Scientist: The binder covers a mostly helical surface of a nucleotide pyrophosphohydrolase from Xanthomonadales, where aromatic side chains and arginines lie beside an acidic stretch. It is an antibody Fv, numbered sequentially along each chain.

Target: MDFSDLEKSALQLNALYEQLETLRYGRVWTTQELALGFVGDVGDLAKLIQAEAGVRTIDDHKAKLGHELSDCLWSILVLANKCGIDLEAEFVKNTREIAAHVAGELEGQTSTG

Starting design: VH: QVQLQESGPGLVKPSETLSLTCTVSGFYGKRIYYHWVRQAPGKGLEWLGVIKMKVNVYYNTPFTSRLTISVDTSKNQFSLKLSSVTAADTAVYYCARVDVGFEVHWGQGTLVTVSS VL: EIVLTQSPDFQSVTPKEKVTITCRASQSVDNNLHWYQQKPDQSPKLLIKHASELVSGIPSRFSGSGSGTDFTLTINSLEAEDAATYYCQQLTRDTSTFGQGTKLEIK

The predicted pose of the binder on its target:
């Protein structure tokens, strides 16, 4: 399974949501509403990380953490699509550039001796 | 099975803030609409507001200055705060959960009396 | 704001008769009109969703019709247990309103 398979799954689920939203509520959730929902998911993720560290008590936090990470990923994939962003290309480009920079810094550290 | 239960003080003094919590047990799902509805004694149902996607809130217009609806997903709860209450706010308060497919679950309701 | 006006406010009816309750919206709600039954000291119970969809578990004597601004709830053969107050609800876009209610009593 590759990145495009995950994108397709996220978009297929969003299409099902939009069909039901249109049928049952007469409109789809806006990109703005989805972005605010993502902020909510990030907030919940932060609380679940606190629970993993013992700083906060949340029932069933391990299962909830997996769920919330999945929700955050779904949100990013759908938002990228709605904004016309090729997320795979941006991710690959960005991580390659950063990896090259960090590798250069590490070689500089080992070469100065 | 999804179940909802309202909780909070049954008596609130005038000018204070009415605060209620709805605890949701059973199924936790995505794309859920959480509503508050009230019913004054002998009167009809009055929709107060909804929260969706954890932070998207919409209120009935007369209440926009006094009403706050919020969610605490870590406790499976959503809450209502109504400030500056008067005797006119005496009612049975219901929480309700509606999913994207329009399956509806109601709490049993809790009476809140506003009195000196 | 979308105002829902029900008619009649009150009706006393004989068992086995056909009962019709109407709901008029101040502007079009398409099919986003729902019907609830409420018995004393109980939470509202959804009967009909989206104007005409009977909810699972609701007796088939209940039916709904209409679209746009004019809607009807029909009970084809009234039973004693149907004595209750009935509300229409619109839920379009992000907000909702209820009709003022129609109380049915058994003669």
């Amino acid at each position: 399974m590759d990145f495009s398979d995950l994108e397709k799954s996220a978009l297929q689920l969003n299409a099902l949501y939009e069909q039901l939203e249109t049928l049952r509520y007469g409109r789809v959730w806006t990109t703005q509403e989805l972005a605010l929902g993502f902020v909510g998911d990030v907030g919940d993720l932060a609380k679940l990380i606190q629970a993993e560290a013992g700083v906060r008590t949340i029932d069933d936090h391990k299962a909830k953490l997996g769920h919330e990470l999945s929700d955050c990923l779904w949100s990013i994939l759908v938002l990228a699509n709605k904004c016309g962003i090729d997320l795979e290309a941006e991710f690959v480009k960005n991580t390659r550039e950063i990896a090259a920079h960090v590798a250069g810094e590490l070689e500089g550290q080992t070469s100065t001796g | 099975q999804v179940q909802l239960q309202e909780s909070g003080p049954g008596l609130v003094k005038p000018s204070e803030t009415l605060s209620l919590t709805c605890t949701v047990s059973g199924f936790y799902g995505k794309r859920i609409y959480y509503h508050w509805v009230r019913q004054a004694p002998g009167k009809g149902l009055e929709w107060l507001g909804v929260i969706k996607m954890k932070v998207n809130v919409y209120y009935n217009t007369p209440f926009t200055s006094r009403l706050t609806i919020s969610v605490d997903t870590s406790k499976n709860q959503f809450s209502l705060k109504l400030s500056s209450v008067t005797a006119a706010d005496t009612a049975v308060y219901y929480c309700a959960r509606v999913d994207v497919g329009f399956e509806v679950h109601w709490g049993q309701g809790t009476l809140v009396t506003v009195s000196s | 704001e979308i105002v829902l006006t029900q008619s009649p406010d009150f009706q006393s009816v004989t068992p086995k008769e056909k009962v019709t309750i109407t709901c008029r919206a101040s502007q079009s709600v398409d099919n986003n009109l729902h019907w609830y039954q409420q018995k004393p000291d109980q939470s509202p119970k959804l009967l009909i969703k989206h104007a005409s969809e009977l909810v699972s578990g609701i007796p088939s004597r209940f039916s709904g019709s209409g679209s746009g601004t004019d809607f009807t709830l029909t009970i084809n053969s009234l039973e004693a247990e149907d004595a209750a107050t009935y509300y229409c609800q619109q839920l379009t876009r992000d907000t909702s309103t209820f009709g003022q209610g129609t109380k049915l009593e058994i003669k």

How is each substitution judged?

Colleague: Structures and outcomes alike are predictions, with a computed interface score standing in for any measurement. Each trial is compared with the baseline, the best design so far. Binder residues are marked VH or VL, and all others belong to the target.

Scientist: The first trial is VH Met53 to Ile, in CDR-H2. The methionine rests against Trp29 and Gly37. What happens?

Colleague: It scores below the baseline, with no reliable pose to show new contacts. Both residues are hydrophobic, so shape may matter: isoleucine branches right beside the backbone.

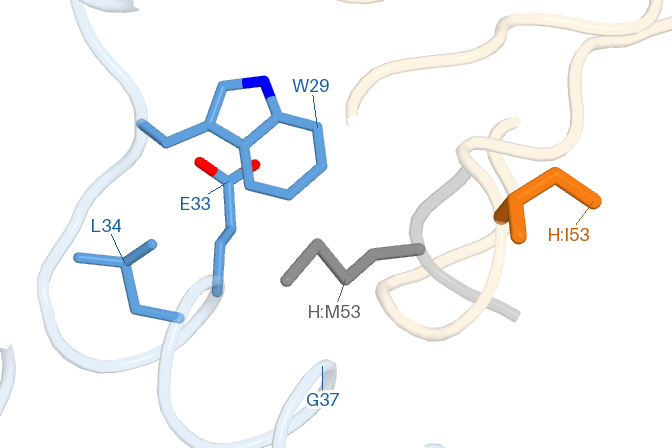
VH Met53 to Ile near Trp29 and Gly37, with the old side chain gray, the new one orange and target residues blue. Throughout, dashed lines are the polar contacts of just the one model drawn; some don't hold up in repeat predictions, and the text doesn't count them.

Scientist: What about VH Lys30 to Leu, in CDR-H1? The lysine lies against Trp74 and forms a salt bridge with Asp71.

Colleague: Predicted binding is reduced. The leucine's contacts are uncertain, but this site may prefer a long, flexible side chain with a polar tip.

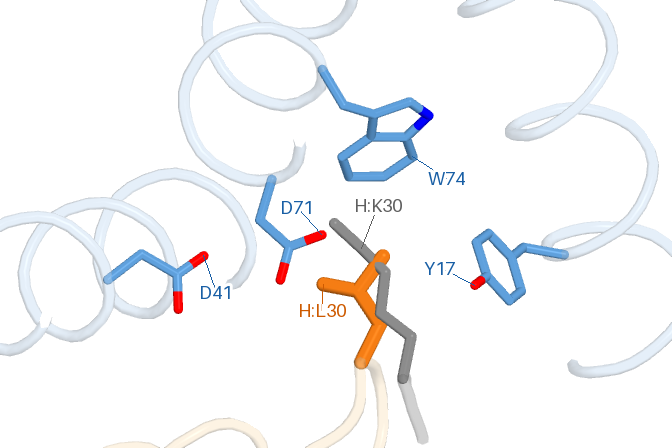
VH Lys30 to Leu, with Tyr17, Asp71 and Trp74.

Scientist: Next come VH Lys52 to Gly and VH Met53 to Asp together. Both old residues touch Trp29, and the lysine pairs with Glu33 while sitting near the like charge of Arg27.

Colleague: The pair is inferior by the score and cannot be placed with confidence. Glycine leaves no side chain for Trp29 or Glu33, a plausible cost, though this trial cannot separate the two substitutions.

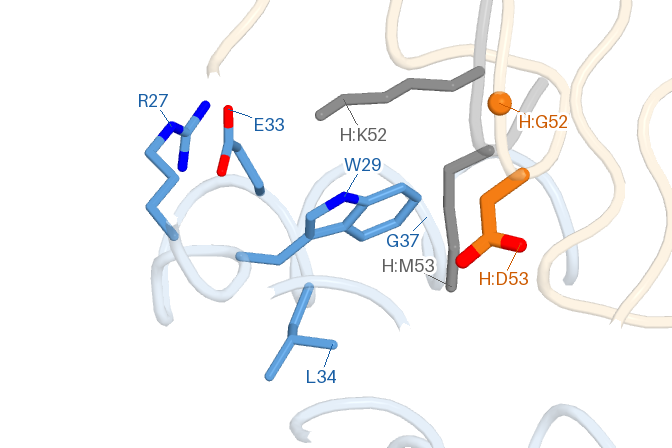
VH Lys52 to Gly and VH Met53 to Asp, with Arg27, Trp29, Glu33 and Gly37.

Scientist: VH Val100, in CDR-H3, contacts Tyr17 and Leu20. How does VH Val100 to Trp fare?

Colleague: It is a predicted loss. Without a dependable structure, I can only suggest that the indole ring is too bulky for the spot valine occupies.

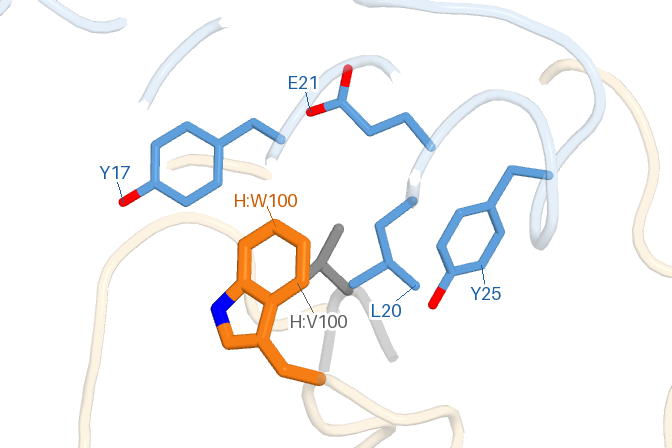
VH Val100 to Trp, with Tyr17, Leu20 and Tyr25.

Scientist: And VH Tyr33 to Trp? That CDR-H1 tyrosine sits against Tyr25 and Trp29 and hydrogen bonds to the latter.

Colleague: It scores below the baseline, and its pose is unclear. Tryptophan is larger and lacks the hydroxyl, so an aromatic ring alone is probably not enough.

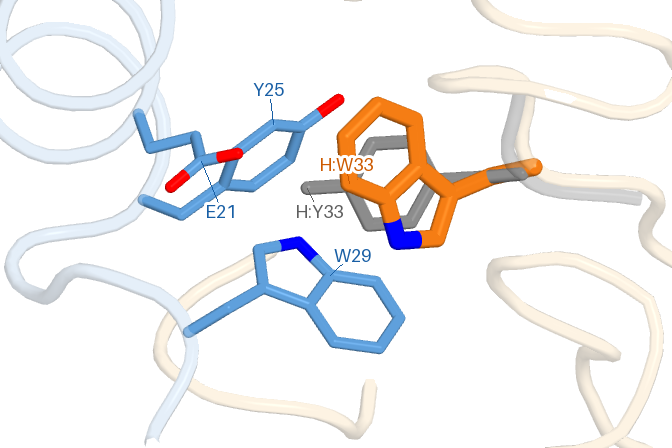
VH Tyr33 to Trp, with Glu21, Tyr25 and Trp29.

Scientist: In the same loop is VH Arg31 to Ile. The arginine lies along Tyr17 and Trp29 and makes a salt bridge with Glu21.

Colleague: Predicted binding is reduced, and no new contacts can be trusted. A short, branched side chain may fail to reach across those aromatic rings as a long one can.

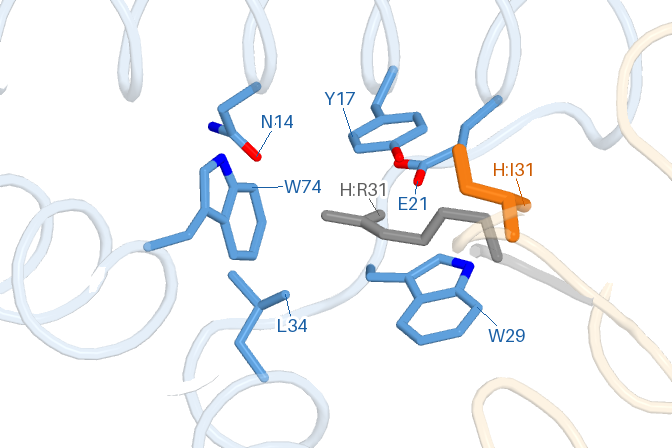
VH Arg31 to Ile, overlaid on the baseline pose, with Tyr17, Glu21 and Trp29.

Scientist: What does VL Asp94 to Gln do? This CDR-L3 aspartate pairs with Arg27, but is also close to the negative Glu33.

Colleague: It brings a large predicted loss. The geometry is unresolved, but glutamine is neutral, which suggests that the attraction to Arg27 outweighs any repulsion from Glu33.

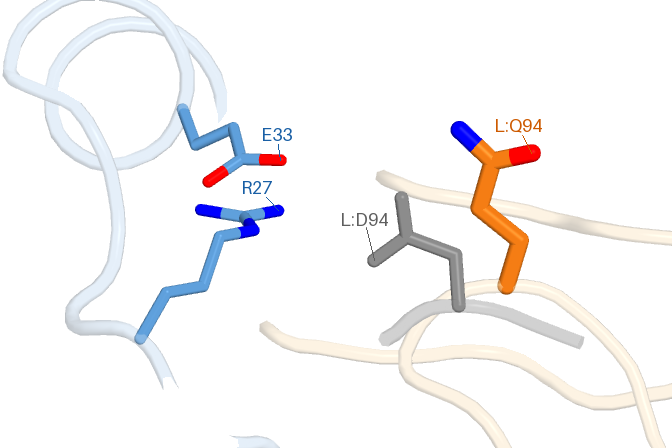
VL Asp94 to Gln, with Arg27 and Glu33.

Scientist: Now VH Arg31 to Lys comes with VH Val98 to Lys. The arginine contacts Tyr17, Glu21 and Trp29, while the CDR-H3 valine just grazes Tyr25.

Colleague: That variant scores far below the baseline and has no convincing pose. Lysine may replace arginine's flat guanidinium poorly, or a charge at VH position 98 may be costly to bury. Either or both could be responsible.

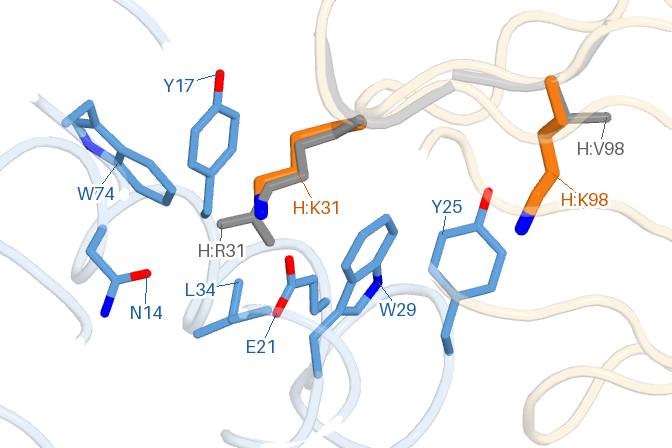
VH Arg31 to Lys and VH Val98 to Lys, overlaid on the baseline pose, with Tyr17, Glu21, Tyr25 and Trp29.

Scientist: How about VH Lys30 to Val, at the position touching Asp71 and Trp74?

Colleague: It is inferior by the score, with its contacts uncertain. As with leucine, a shorter, branched hydrocarbon seems a poor stand-in for lysine. The starting design is still the baseline.

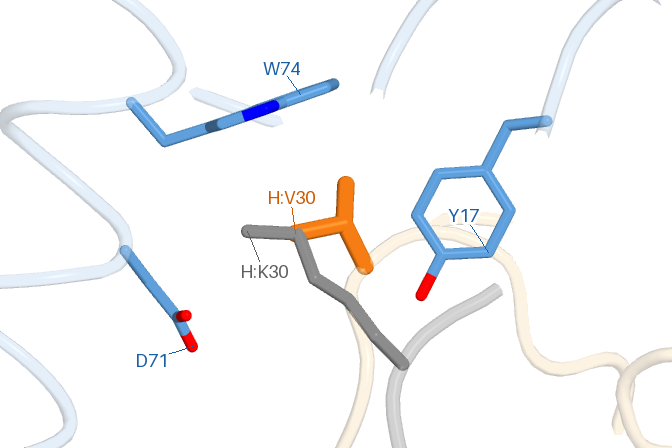
VH Lys30 to Val, with Tyr17, Asp71 and Trp74.

Scientist: In CDR-L1 there is VL Asn32 to Leu. The asparagine only brushes Leu23, Arg24, Tyr25 and Gly26.

Colleague: Predicted binding is improved, and this becomes the baseline. Leucine settles against Tyr25, probably offering the ring a better nonpolar partner than the amide does.

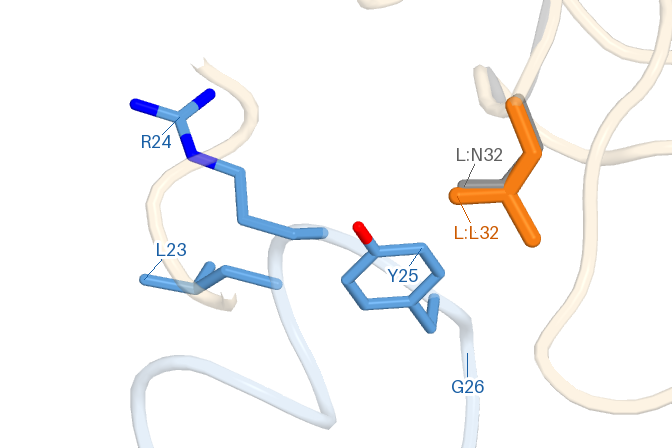
VL Asn32 to Leu, with Leu23, Arg24, Tyr25 and Gly26.

Scientist: And VL Arg93 to Ile, in CDR-L3? In this baseline the arginine makes only glancing contact with Tyr25 and Arg27.

Colleague: It scores above the baseline and is carried forward. Isoleucine packs against both residues, and VL Asp94 is no longer close to Glu33. Closer packing may explain the gain, along with one less positive charge beside Arg27.

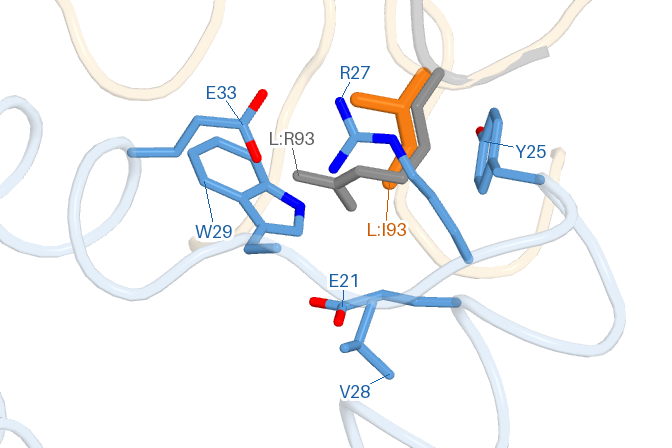
VL Arg93 to Ile, with Tyr25, Arg27 and Glu33.

Scientist: Next is VH Lys54 to Gly, in CDR-H2. The lysine lies over Gly40 and forms salt bridges with Asp41, Asp44 and Glu68.

Colleague: Predicted binding is greatly reduced, leaving no reliable pose. Glycine offers that acidic cluster no countercharge and may also loosen the loop.

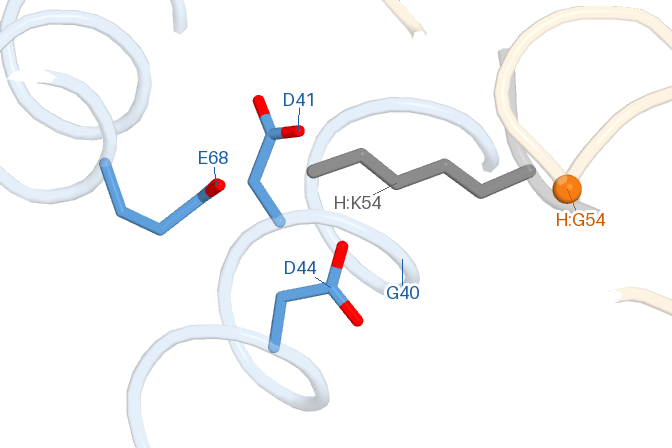
VH Lys54 to Gly, overlaid on the baseline pose, with Gly40, Asp41, Asp44 and Glu68.

Scientist: What about VH Met53 to Asp by itself? The methionine still touches Trp29 and Gly37.

Colleague: It is a predicted gain and joins the baseline. Aspartate keeps only the Trp29 contact, so the contacts don't explain the result. It does point toward VH Lys52 to Gly as the trouble in the earlier pair, although the baseline has changed since.

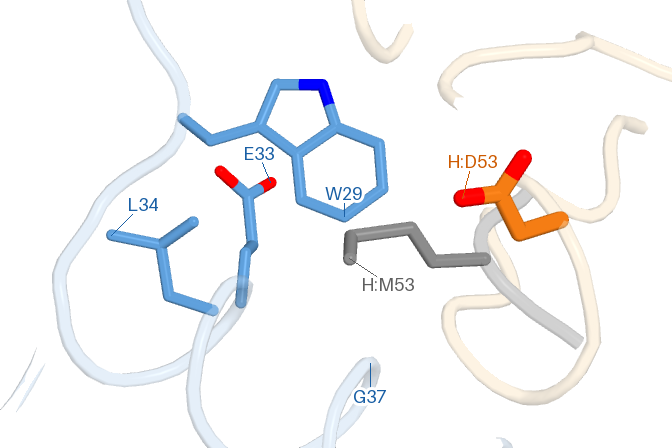
VH Met53 to Asp, with Trp29, Glu33 and Gly37.

Scientist: Then VH Arg31 to Met comes with VH Lys52 to Tyr. Both old residues touch Trp29, and they form salt bridges with Glu21 and Glu33, respectively.

Colleague: The pair is superior by the score, and both are kept. VH Met31 contacts Tyr17, Leu20, Glu21 and Trp29, and its backbone hydrogen bonds to Arg24. VH Tyr52 rests on Trp29 and Glu33 and hydrogen bonds to the latter.

Neighbors shift too. VH Lys30 gives up packing on Asp71 and meets Trp29, VH Tyr58 loses its hydrogen bond to Glu33, and VH Asp53 ends up near the like charge of Asp41. Broader packing and less repulsion from Arg27 may outweigh the lost salt bridges, but neither substitution can be credited alone.

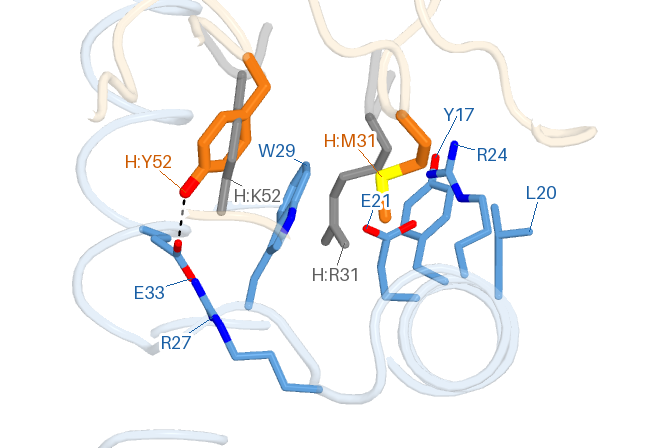
VH Arg31 to Met and VH Lys52 to Tyr, with Tyr17, Leu20, Glu21, Trp29 and Glu33.

Scientist: How does VL Leu91 to Ile compare? That CDR-L3 leucine sits against Tyr25.

Colleague: Predicted binding is essentially unchanged, so the baseline keeps leucine. Isoleucine only skims Tyr25, perhaps at little cost because other binder residues also cover that ring.

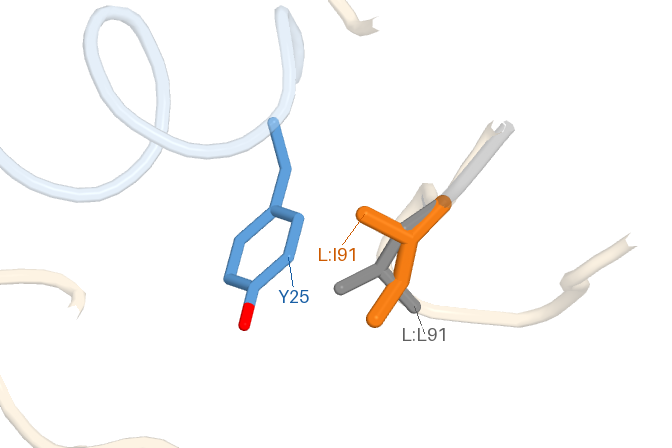
VL Leu91 to Ile, with Tyr25.

Scientist: Which design is best overall?

Colleague: The one combining VH Arg31 to Met, VH Lys52 to Tyr, VH Met53 to Asp, VL Asn32 to Leu and VL Arg93 to Ile. It scores far above the start, and its interface is predicted with confidence.

Final design: VH: QVQLQESGPGLVKPSETLSLTCTVSGFYGKMIYYHWVRQAPGKGLEWLGVIYDKVNVYYNTPFTSRLTISVDTSKNQFSLKLSSVTAADTAVYYCARVDVGFEVHWGQGTLVTVSS VL: EIVLTQSPDFQSVTPKEKVTITCRASQSVDNLLHWYQQKPDQSPKLLIKHASELVSGIPSRFSGSGSGTDFTLTINSLEAEDAATYYCQQLTIDTSTFGQGTKLEIK

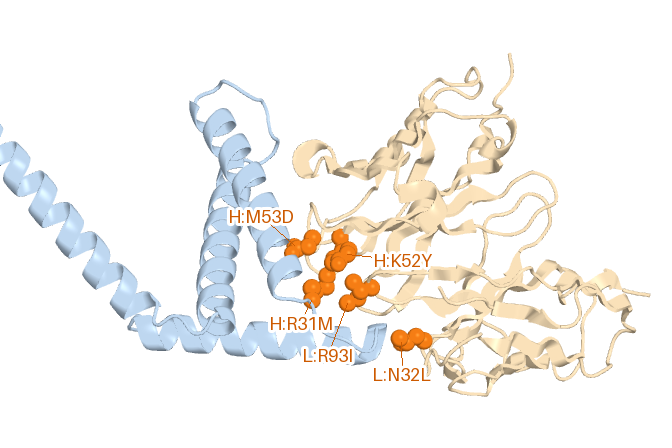
The whole final complex, with the target pale blue, the binder pale orange and side chains that differ from the start as orange spheres.

Scientist: So what does this target want from a binder?

Colleague: The predictions favor nonpolar and aromatic packing around Tyr25 and Trp29. VL Leu32 and VL Ile93 cover Tyr25, while VL position 91 accepts leucine or isoleucine. Around Trp29 they favor VH Tyr33, the pairing of VH Met31 with VH Tyr52, and, for unclear reasons, VH Asp53. They also favor two charged anchors, VH Lys54 at the acidic cluster and VL Asp94 opposite Arg27.

They argue most clearly against neutralizing either anchor, or placing lysines at VH positions 31 and 98 together. They also disfavor tryptophan at VH position 33 or 100, isoleucine at VH position 31 or 53, and leucine or valine in place of VH Lys30. Added hydrophobicity seems to help where it turns a glancing contact into a close one, provided the side chain's shape suits the site.